# Side-chain replacements in a nanobody designed against 8-oxo-dGTP diphosphatase

The target, 8-oxo-dGTP diphosphatase from Spirochaetota: MRSMRVVAAVIIKDGRIFAAQRNAFGPLAGKWEFPGGKIKEGESPVCALKREIREELGIEIEVHSPFLTVDHSYPTFDITLESYRCSLTEGTITLNEHLSCGWFSLEELERLDWAAADLPIVSHLGRELG

The starting nanobody (VHH): QVQLVESGGGSVQAGGSLRLSCAASGSISSFNLLAWFRQAPGKGREGVAVIISRSSVMDAVKGRFTISQDNAKNTLYLQMNSLKPEDTAMYYCAAGTRRLFPGVGDPYPPWKYWGQGTQVTVSS

Predicted complex (target, then binder):
Amino acid sequence: MRSMRVVAAVIIKDGRIFAAQRNAFGPLAGKWEFPGGKIKEGESPVCALKREIREELGIEIEVHSPFLTVDHSYPTFDITLESYRCSLTEGTITLNEHLSCGWFSLEELERLDWAAADLPIVSHLGRELG
Amino acid sequence: QVQLVESGGGSVQAGGSLRLSCAASGSISSFNLLAWFRQAPGKGREGVAVIISRSSVMDAVKGRFTISQDNAKNTLYLQMNSLKPEDTAMYYCAAGTRRLFPGVGDPYPPWKYWGQGTQVTVSS
């Protein structure tokens, strides 16, 4: 079974969690996600995550620790989503690829229309922070 | 309160070009989300090109389509080059205002305004 390795950032600031809305393309169009992307060949997960966040949001992050790894099957592909606890270190958010974003409380996060692979991360946050 | 009207559609041979225009009744610069969508017969509506802080297009049209805006003319454009039969669809422009930090219980779609569409037909 072929699975994409994807990293994602769980960025927490002042008790609120960052989430972003995917662009208008493809089967996950407009779904909410924890931002990140594919790991390139020869790239560490930490380097991939910093690169993706810089490219997508124009900010720098510190990657602290693994949070949750999710294996998920979509109709046309499989994903291994490796999420990490992160903090914002530098910059002002610019949406280069996402339609929208925000800093959400746990209650607010639960109302977003999440990509399916990201739902276990939301549930885990509820157990950790609730 | 804002009307969007598409024009520039029509029939063209494969390999040809068309430029779609979307005229707005209100200031287009007041929106921070601008896009073109399309809907082919028997398919759902899909995003084709979007302007956020940068422009982007769907993979199937990369290198062929370009989205742009002219705030002075209050118009959104879609330049479509090297057209293929699979590009045949009704094309819609859309506009919205995203909030960088949306409030609780604000799950509205970001696309508040839609045009009526303009047909593009590409013959082989």

Residues are numbered sequentially along each chain, not by an antibody scheme. All structures here are predicted, and all outcomes are computed from their interfaces rather than measured.

The site combines loops and strands. The nanobody's framework meets target A24, while CDR2 covers loop residues F25 and L95 to E97 of the target. CDR3 follows the target strand from L99 to F104 and reaches the helix at E108. Every replacement is made in the nanobody, and each mutant is compared with the parent, the best design so far.

## F101W

With F101W the modelled interface is essentially unchanged, and the parent stays. This CDR3 phenylalanine rests against target W103, whereas the larger tryptophan finds no stable partner, and binder L100 loses target C101. These particular contacts therefore seem dispensable.

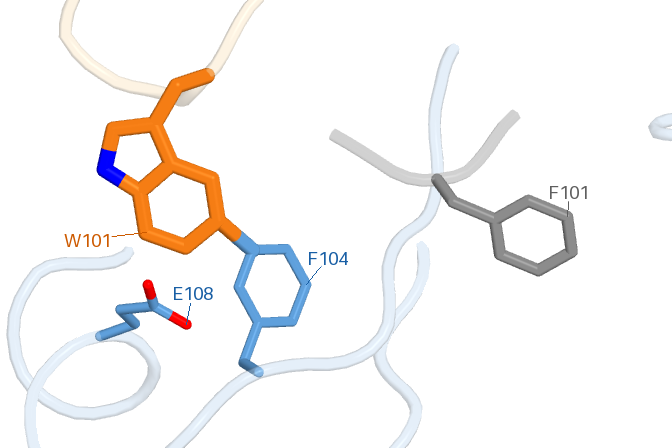
F101W near target F104 and E108, with the old binder laid onto the new pose (old side chain gray, new orange, target residues blue). These views use one predicted model apiece and draw its polar contacts as dashes; the text counts only contacts that most of the models share.

## R54G+P102D

The modelled interface deteriorates sharply with R54G+P102D. In the parent, CDR2 R54 grazes target N96 and CDR3 P102 lies against target F104; the mutant cannot be placed reliably. A carboxylate beside an aromatic ring may be costly, or glycine may loosen CDR2, but the effects are not separable.

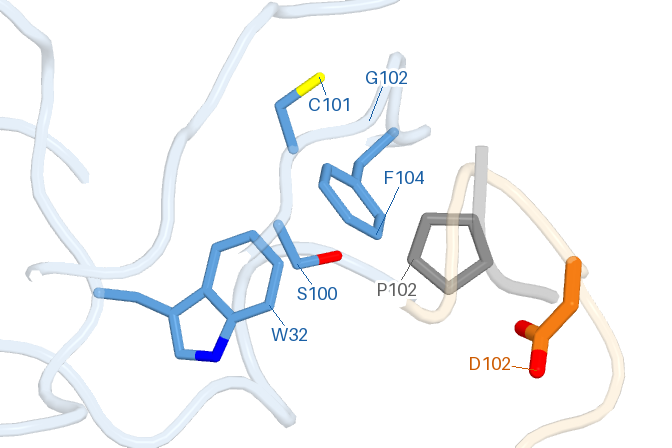
P102D laid onto the parent's pose, with target W32, S100 to G102 and F104.

## R98S+G103S

R98S+G103S causes a large deterioration of the modelled interface. Binder R98 spans target L95, L99 and S100, while G103, also in CDR3, only skims target E108. No dependable binding arrangement emerges for the mutant. Serine may be too short to stand in for arginine, although either replacement could contribute.

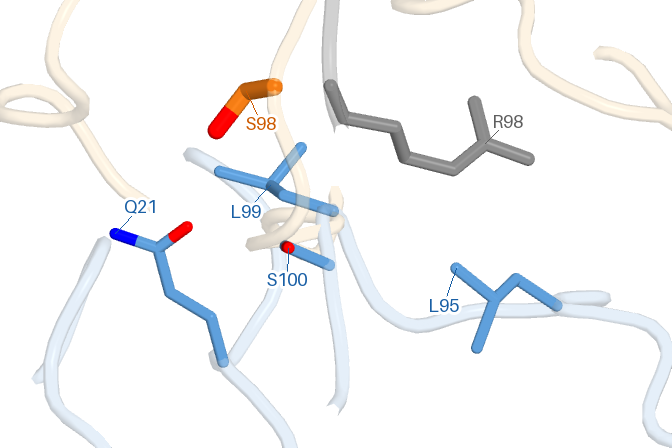
R98S superposed on the parent's pose, with target Q21, L95, L99 and S100.

## V57M+W111I

Under V57M+W111I the modelled interface deteriorates severely. CDR2 V57 has only marginal contact with target F25, whereas CDR3 W111 sits against target L99. The mutant's placement is uncertain. Isoleucine may fail to cover that leucine as the broad indole does, but the methionine cannot be excluded as a cause.

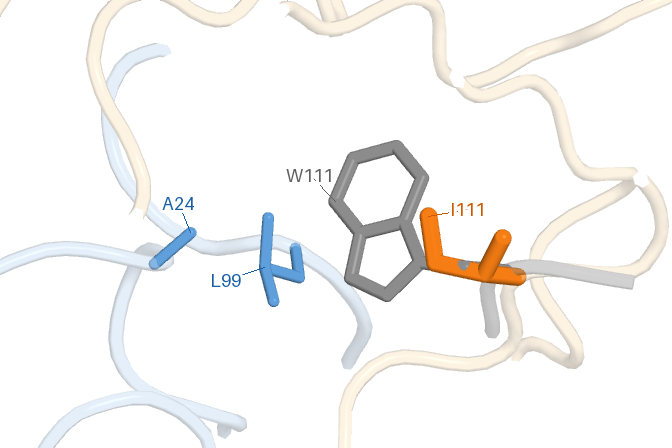
W111I laid onto the parent's pose, near target A24 and L99.

## R54G+F101N

R54G+F101N leaves the modelled interface far poorer. The parent's light contact from R54 to target N96 and its packing of F101 against target W103 give way to an unresolved complex. A small polar amide may suit this aromatic neighbourhood badly, yet R54G, shared with an earlier deterioration, is also suspect.

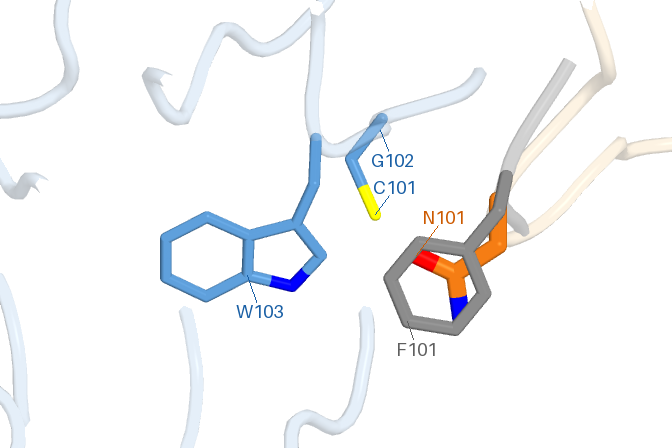
F101N beside target C101, G102 and W103.

## R98G+V104H

A steep deterioration of the modelled interface follows R98G+V104H. Glycine removes the side chain that reaches target L95, L99 and S100, and histidine puts a bulkier, polar ring where valine meets target E108. Either could explain why the mutant has no trustworthy docked position.

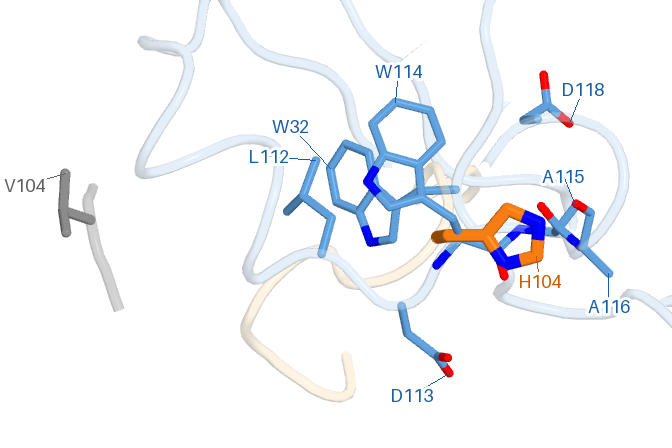
V104H superposed on the parent's pose, with target W32, L112 to A116 and D118.

## S53R

S53R alone makes the modelled interface deteriorate drastically. The CDR2 serine forms hydrogen bonds with the backbone of target L95 and with target N96; with arginine, the prediction settles on no clear orientation. A short hydroxyl probably fits close against this loop, where a long, charged side chain cannot keep the same geometry.

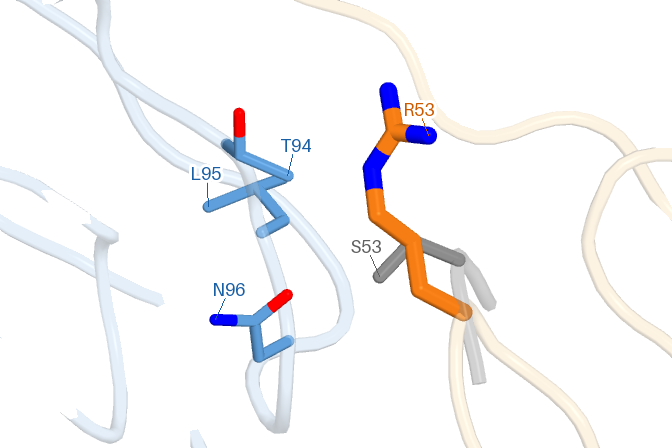
S53R beside target T94, L95 and N96.

## P110M

The modelled interface deteriorates greatly with P110M. The proline contacts target L99, and the methionine mutant cannot be positioned with confidence. Since methionine is also nonpolar, proline's compact shape or its restraint of the CDR3 backbone is likely what matters.

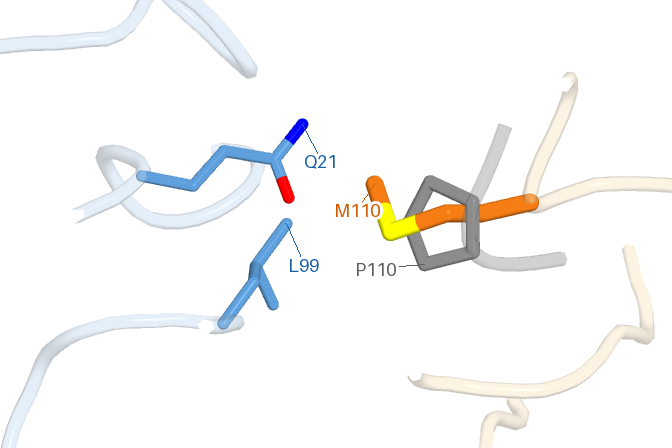
P110M near target Q21 and L99.

## M58S+F101Y

M58S+F101Y improves the modelled interface and becomes the parent. CDR2 S58 keeps methionine's contact with target F25. Binder Y101 only brushes target C101 and W103, where phenylalanine pressed against the latter, and binder L100 loses target C101. These contacts do not explain the gain, and neither replacement can be credited alone.

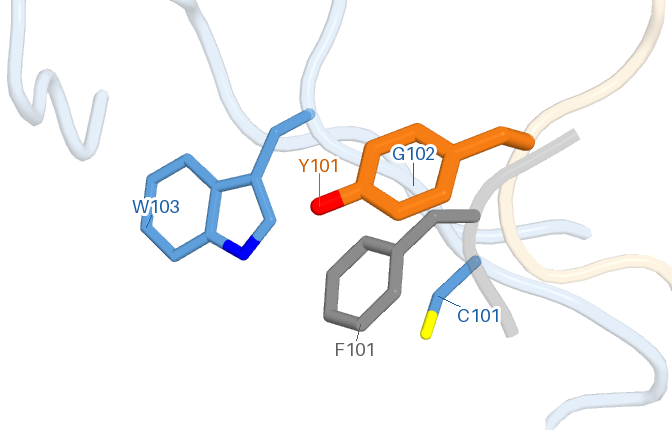
F101Y beside target C101, G102 and W103.

## V57Y

With V57Y the modelled interface improves, and the tyrosine is carried forward. Both the old and the new CDR2 side chain lie at the fringe of target F25, so the contacts offer no clear reason.

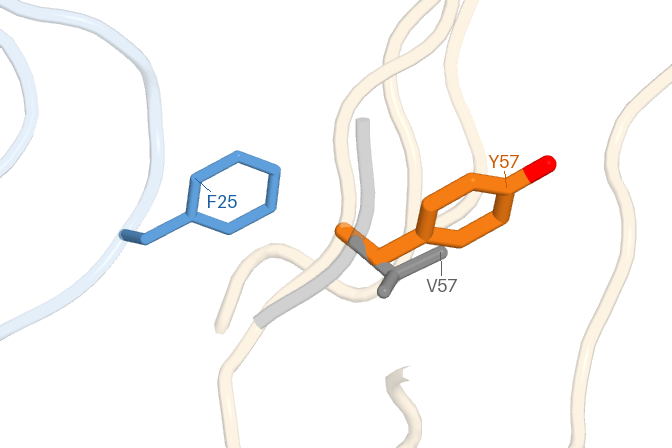
V57Y next to target F25.

## R99Q

The modelled interface deteriorates with R99Q, so the parent keeps its arginine. Both side chains sit lightly against target S100 and C101, but binder P110 loses a contact with target Q21. The cost may be indirect, through a shift in how CDR3 lies.

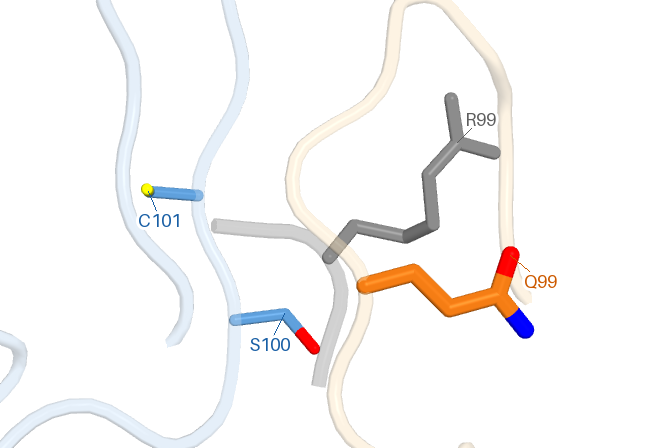
R99Q beside target S100 and C101.

## S56D+G105W

S56D+G105W brings a major deterioration of the modelled interface. In the current parent, CDR2 S56 hydrogen-bonds to target N23 and leans on target F25, while CDR3 G105 bonds backbone to backbone with target W103. The mutant yields no credible arrangement. Aspartate may introduce an unwelcome charge, or tryptophan may obstruct the close approach that glycine allows.

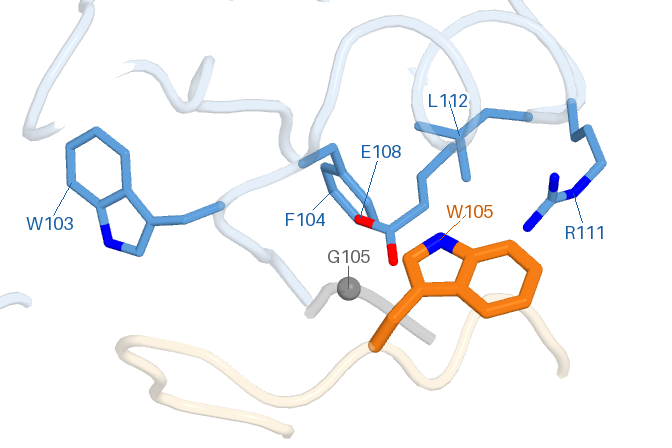
G105W among target W103, F104, E108, R111 and L112.

## R98K+P102Y

R98K+P102Y improves the modelled interface, and both replacements pass into the parent. Lysine still lies against target L95, though without arginine's hydrogen bond to that backbone or its contact with target L99. Tyrosine packs against target R16 and W103, where proline only grazed the tryptophan.

Nearby, binder Y101 gains contact with target W32 and a main-chain hydrogen bond with target C101. Binder V50 reaches target N23, while binder G103 loses its bond to target R16. CDR3 may now sit better along the strand, although the share of each replacement is unknown.

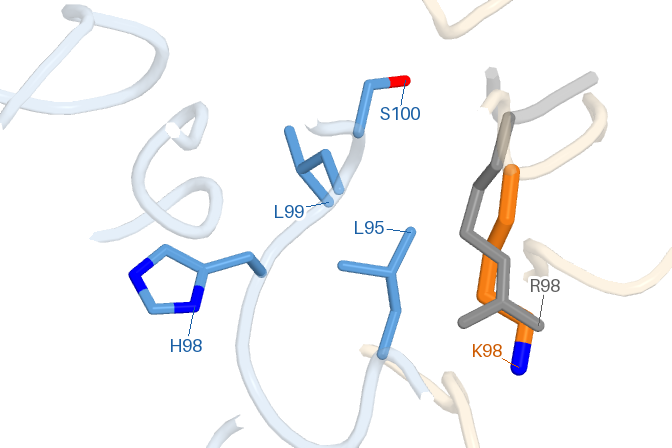
R98K with target L95, H98, L99 and S100.

## I52L+P107G

Under I52L+P107G the modelled interface deteriorates, and the parent stands. In CDR2, leucine keeps target E97 but trades target H98 for L99. In CDR3, glycine gives up proline's packing against target W32, F104 and L112.

Binder Y108 gains contacts with target Q21 and W32, but binder V50 loses target N23 and binder R99 its hydrogen bond to target S100. Uncovering the hydrophobic patch is a plausible cost, as is the altered branching at binder position 52.

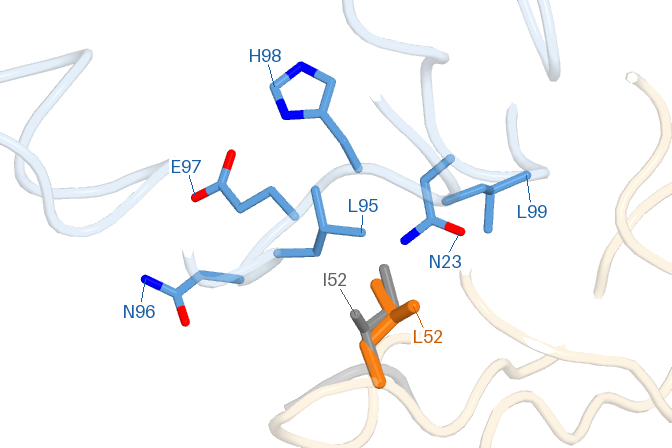
I52L with target N23 and L95 to L99.

## I52T+L100M

The modelled interface deteriorates heavily with I52T+L100M. Threonine holds no lasting contact where isoleucine meets target E97 and H98. Methionine retains leucine's contact with target C101 and adds target I93. The lost CDR2 packing seems the likelier cause, though it is not tested separately.

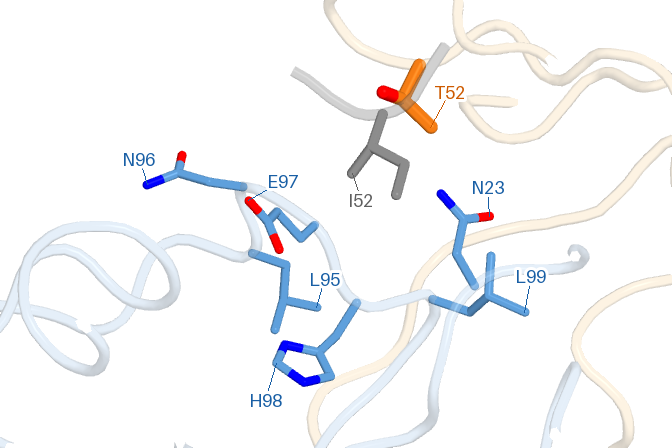
I52T with target N23 and L95 to L99.

## I52Y+R99K

I52Y+R99K makes the modelled interface much poorer. In the parent, I52 rests on target E97 and H98, and the backbone of R99 bonds to target S100 and C101; the mutant's position is unresolved. Lysine could in principle preserve backbone bonds, which suggests crowding by tyrosine, but R99Q shows that the side chain at 99 also matters.

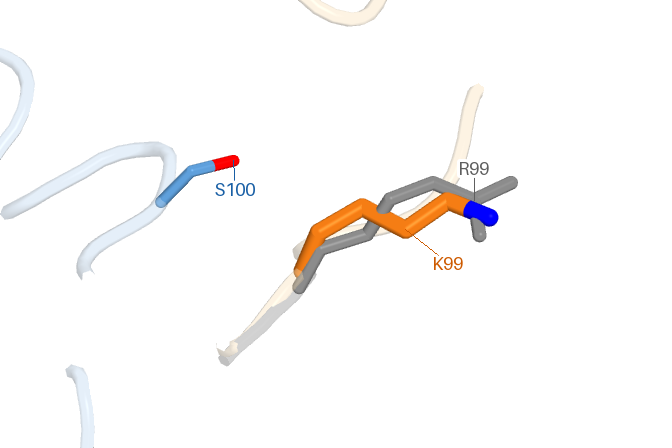
R99K beside target S100.

## G103S+P107L

With G103S+P107L the modelled interface improves, and the pair is kept. Serine exchanges glycine's main-chain bond with target W103 for glancing contacts with target R16, W103, F104 and E108. Of proline's partners, leucine retains only target W32.

The gains appear elsewhere: binder Y101 meets target S100, the backbone of binder Y102 bonds to target R16, and binder V104 reaches target F104, although binder R99 loses its bond to target S100. The benefit may come from a resettling of CDR3. That G103S is tolerated here points to R98S in the earlier pair, though the parents differ.

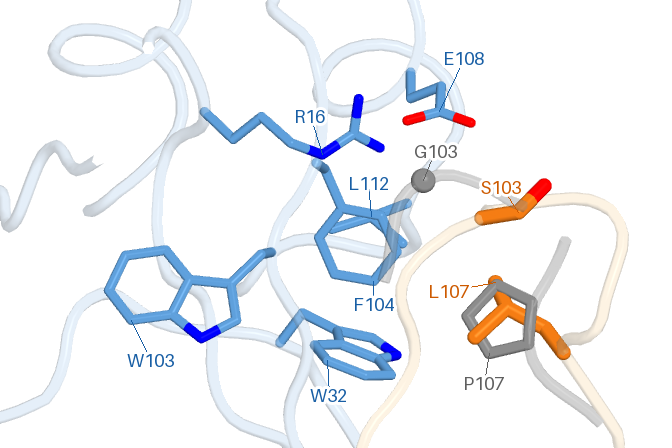
G103S+P107L with target R16, W32, W103, F104, E108 and L112.

## V57Y+M58S+R98K+F101Y+P102Y+G103S+P107L

The best design overall combines these replacements: QVQLVESGGGSVQAGGSLRLSCAASGSISSFNLLAWFRQAPGKGREGVAVIISRSSYSDAVKGRFTISQDNAKNTLYLQMNSLKPEDTAMYYCAAGTKRLYYSVGDLYPPWKYWGQGTQVTVSS

Its interface is predicted with confidence and is greatly improved over that of the starting nanobody.

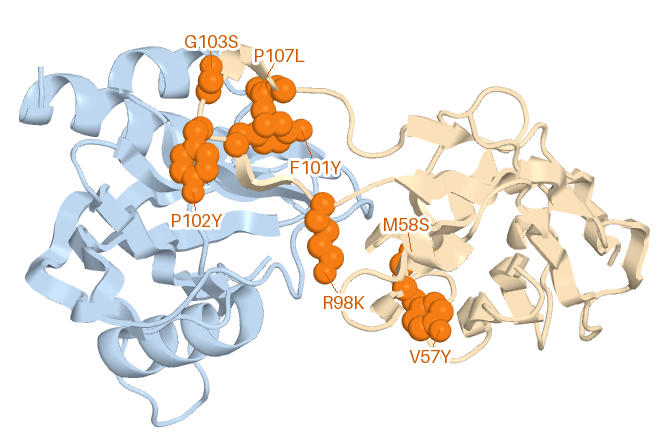
The final complex, with the target pale blue, the binder pale orange and side chains that differ from the start as orange spheres.

## What the predictions favor

At the target's loops, the predictions favor a close-fitting CDR2 supported by framework F37 and G47 on target A24. Small hydroxyl side chains at binder 53 and 56 bond to target N96 and N23, respectively. Binder I52 supplies branched, nonpolar packing against target N96 to H98, and binder R54 forms a salt bridge with target E97. Near target F25, tyrosine is preferred to valine at binder 57, and serine suffices at 58.

Along the target strand, they favor backbone pairing from binder R99 and Y101 to target C101, and from Y101 to target W103. Aromatic residues at binder 101 and 102 meet target W32, W103 and F104, flanked by nonpolar binder V104 and L107. A long basic side chain at binder 98 lies against target L95, while binder P110 and W111 cover target L99.

The clearest replacements to avoid are S53R, P110M and R99Q, each unfavorable alone. Paired replacements argue more tentatively against changing binder I52, shrinking residues 54, 98, 101, 107 or 111, placing aspartate at 56 or 102, and adding bulk at 104 or 105.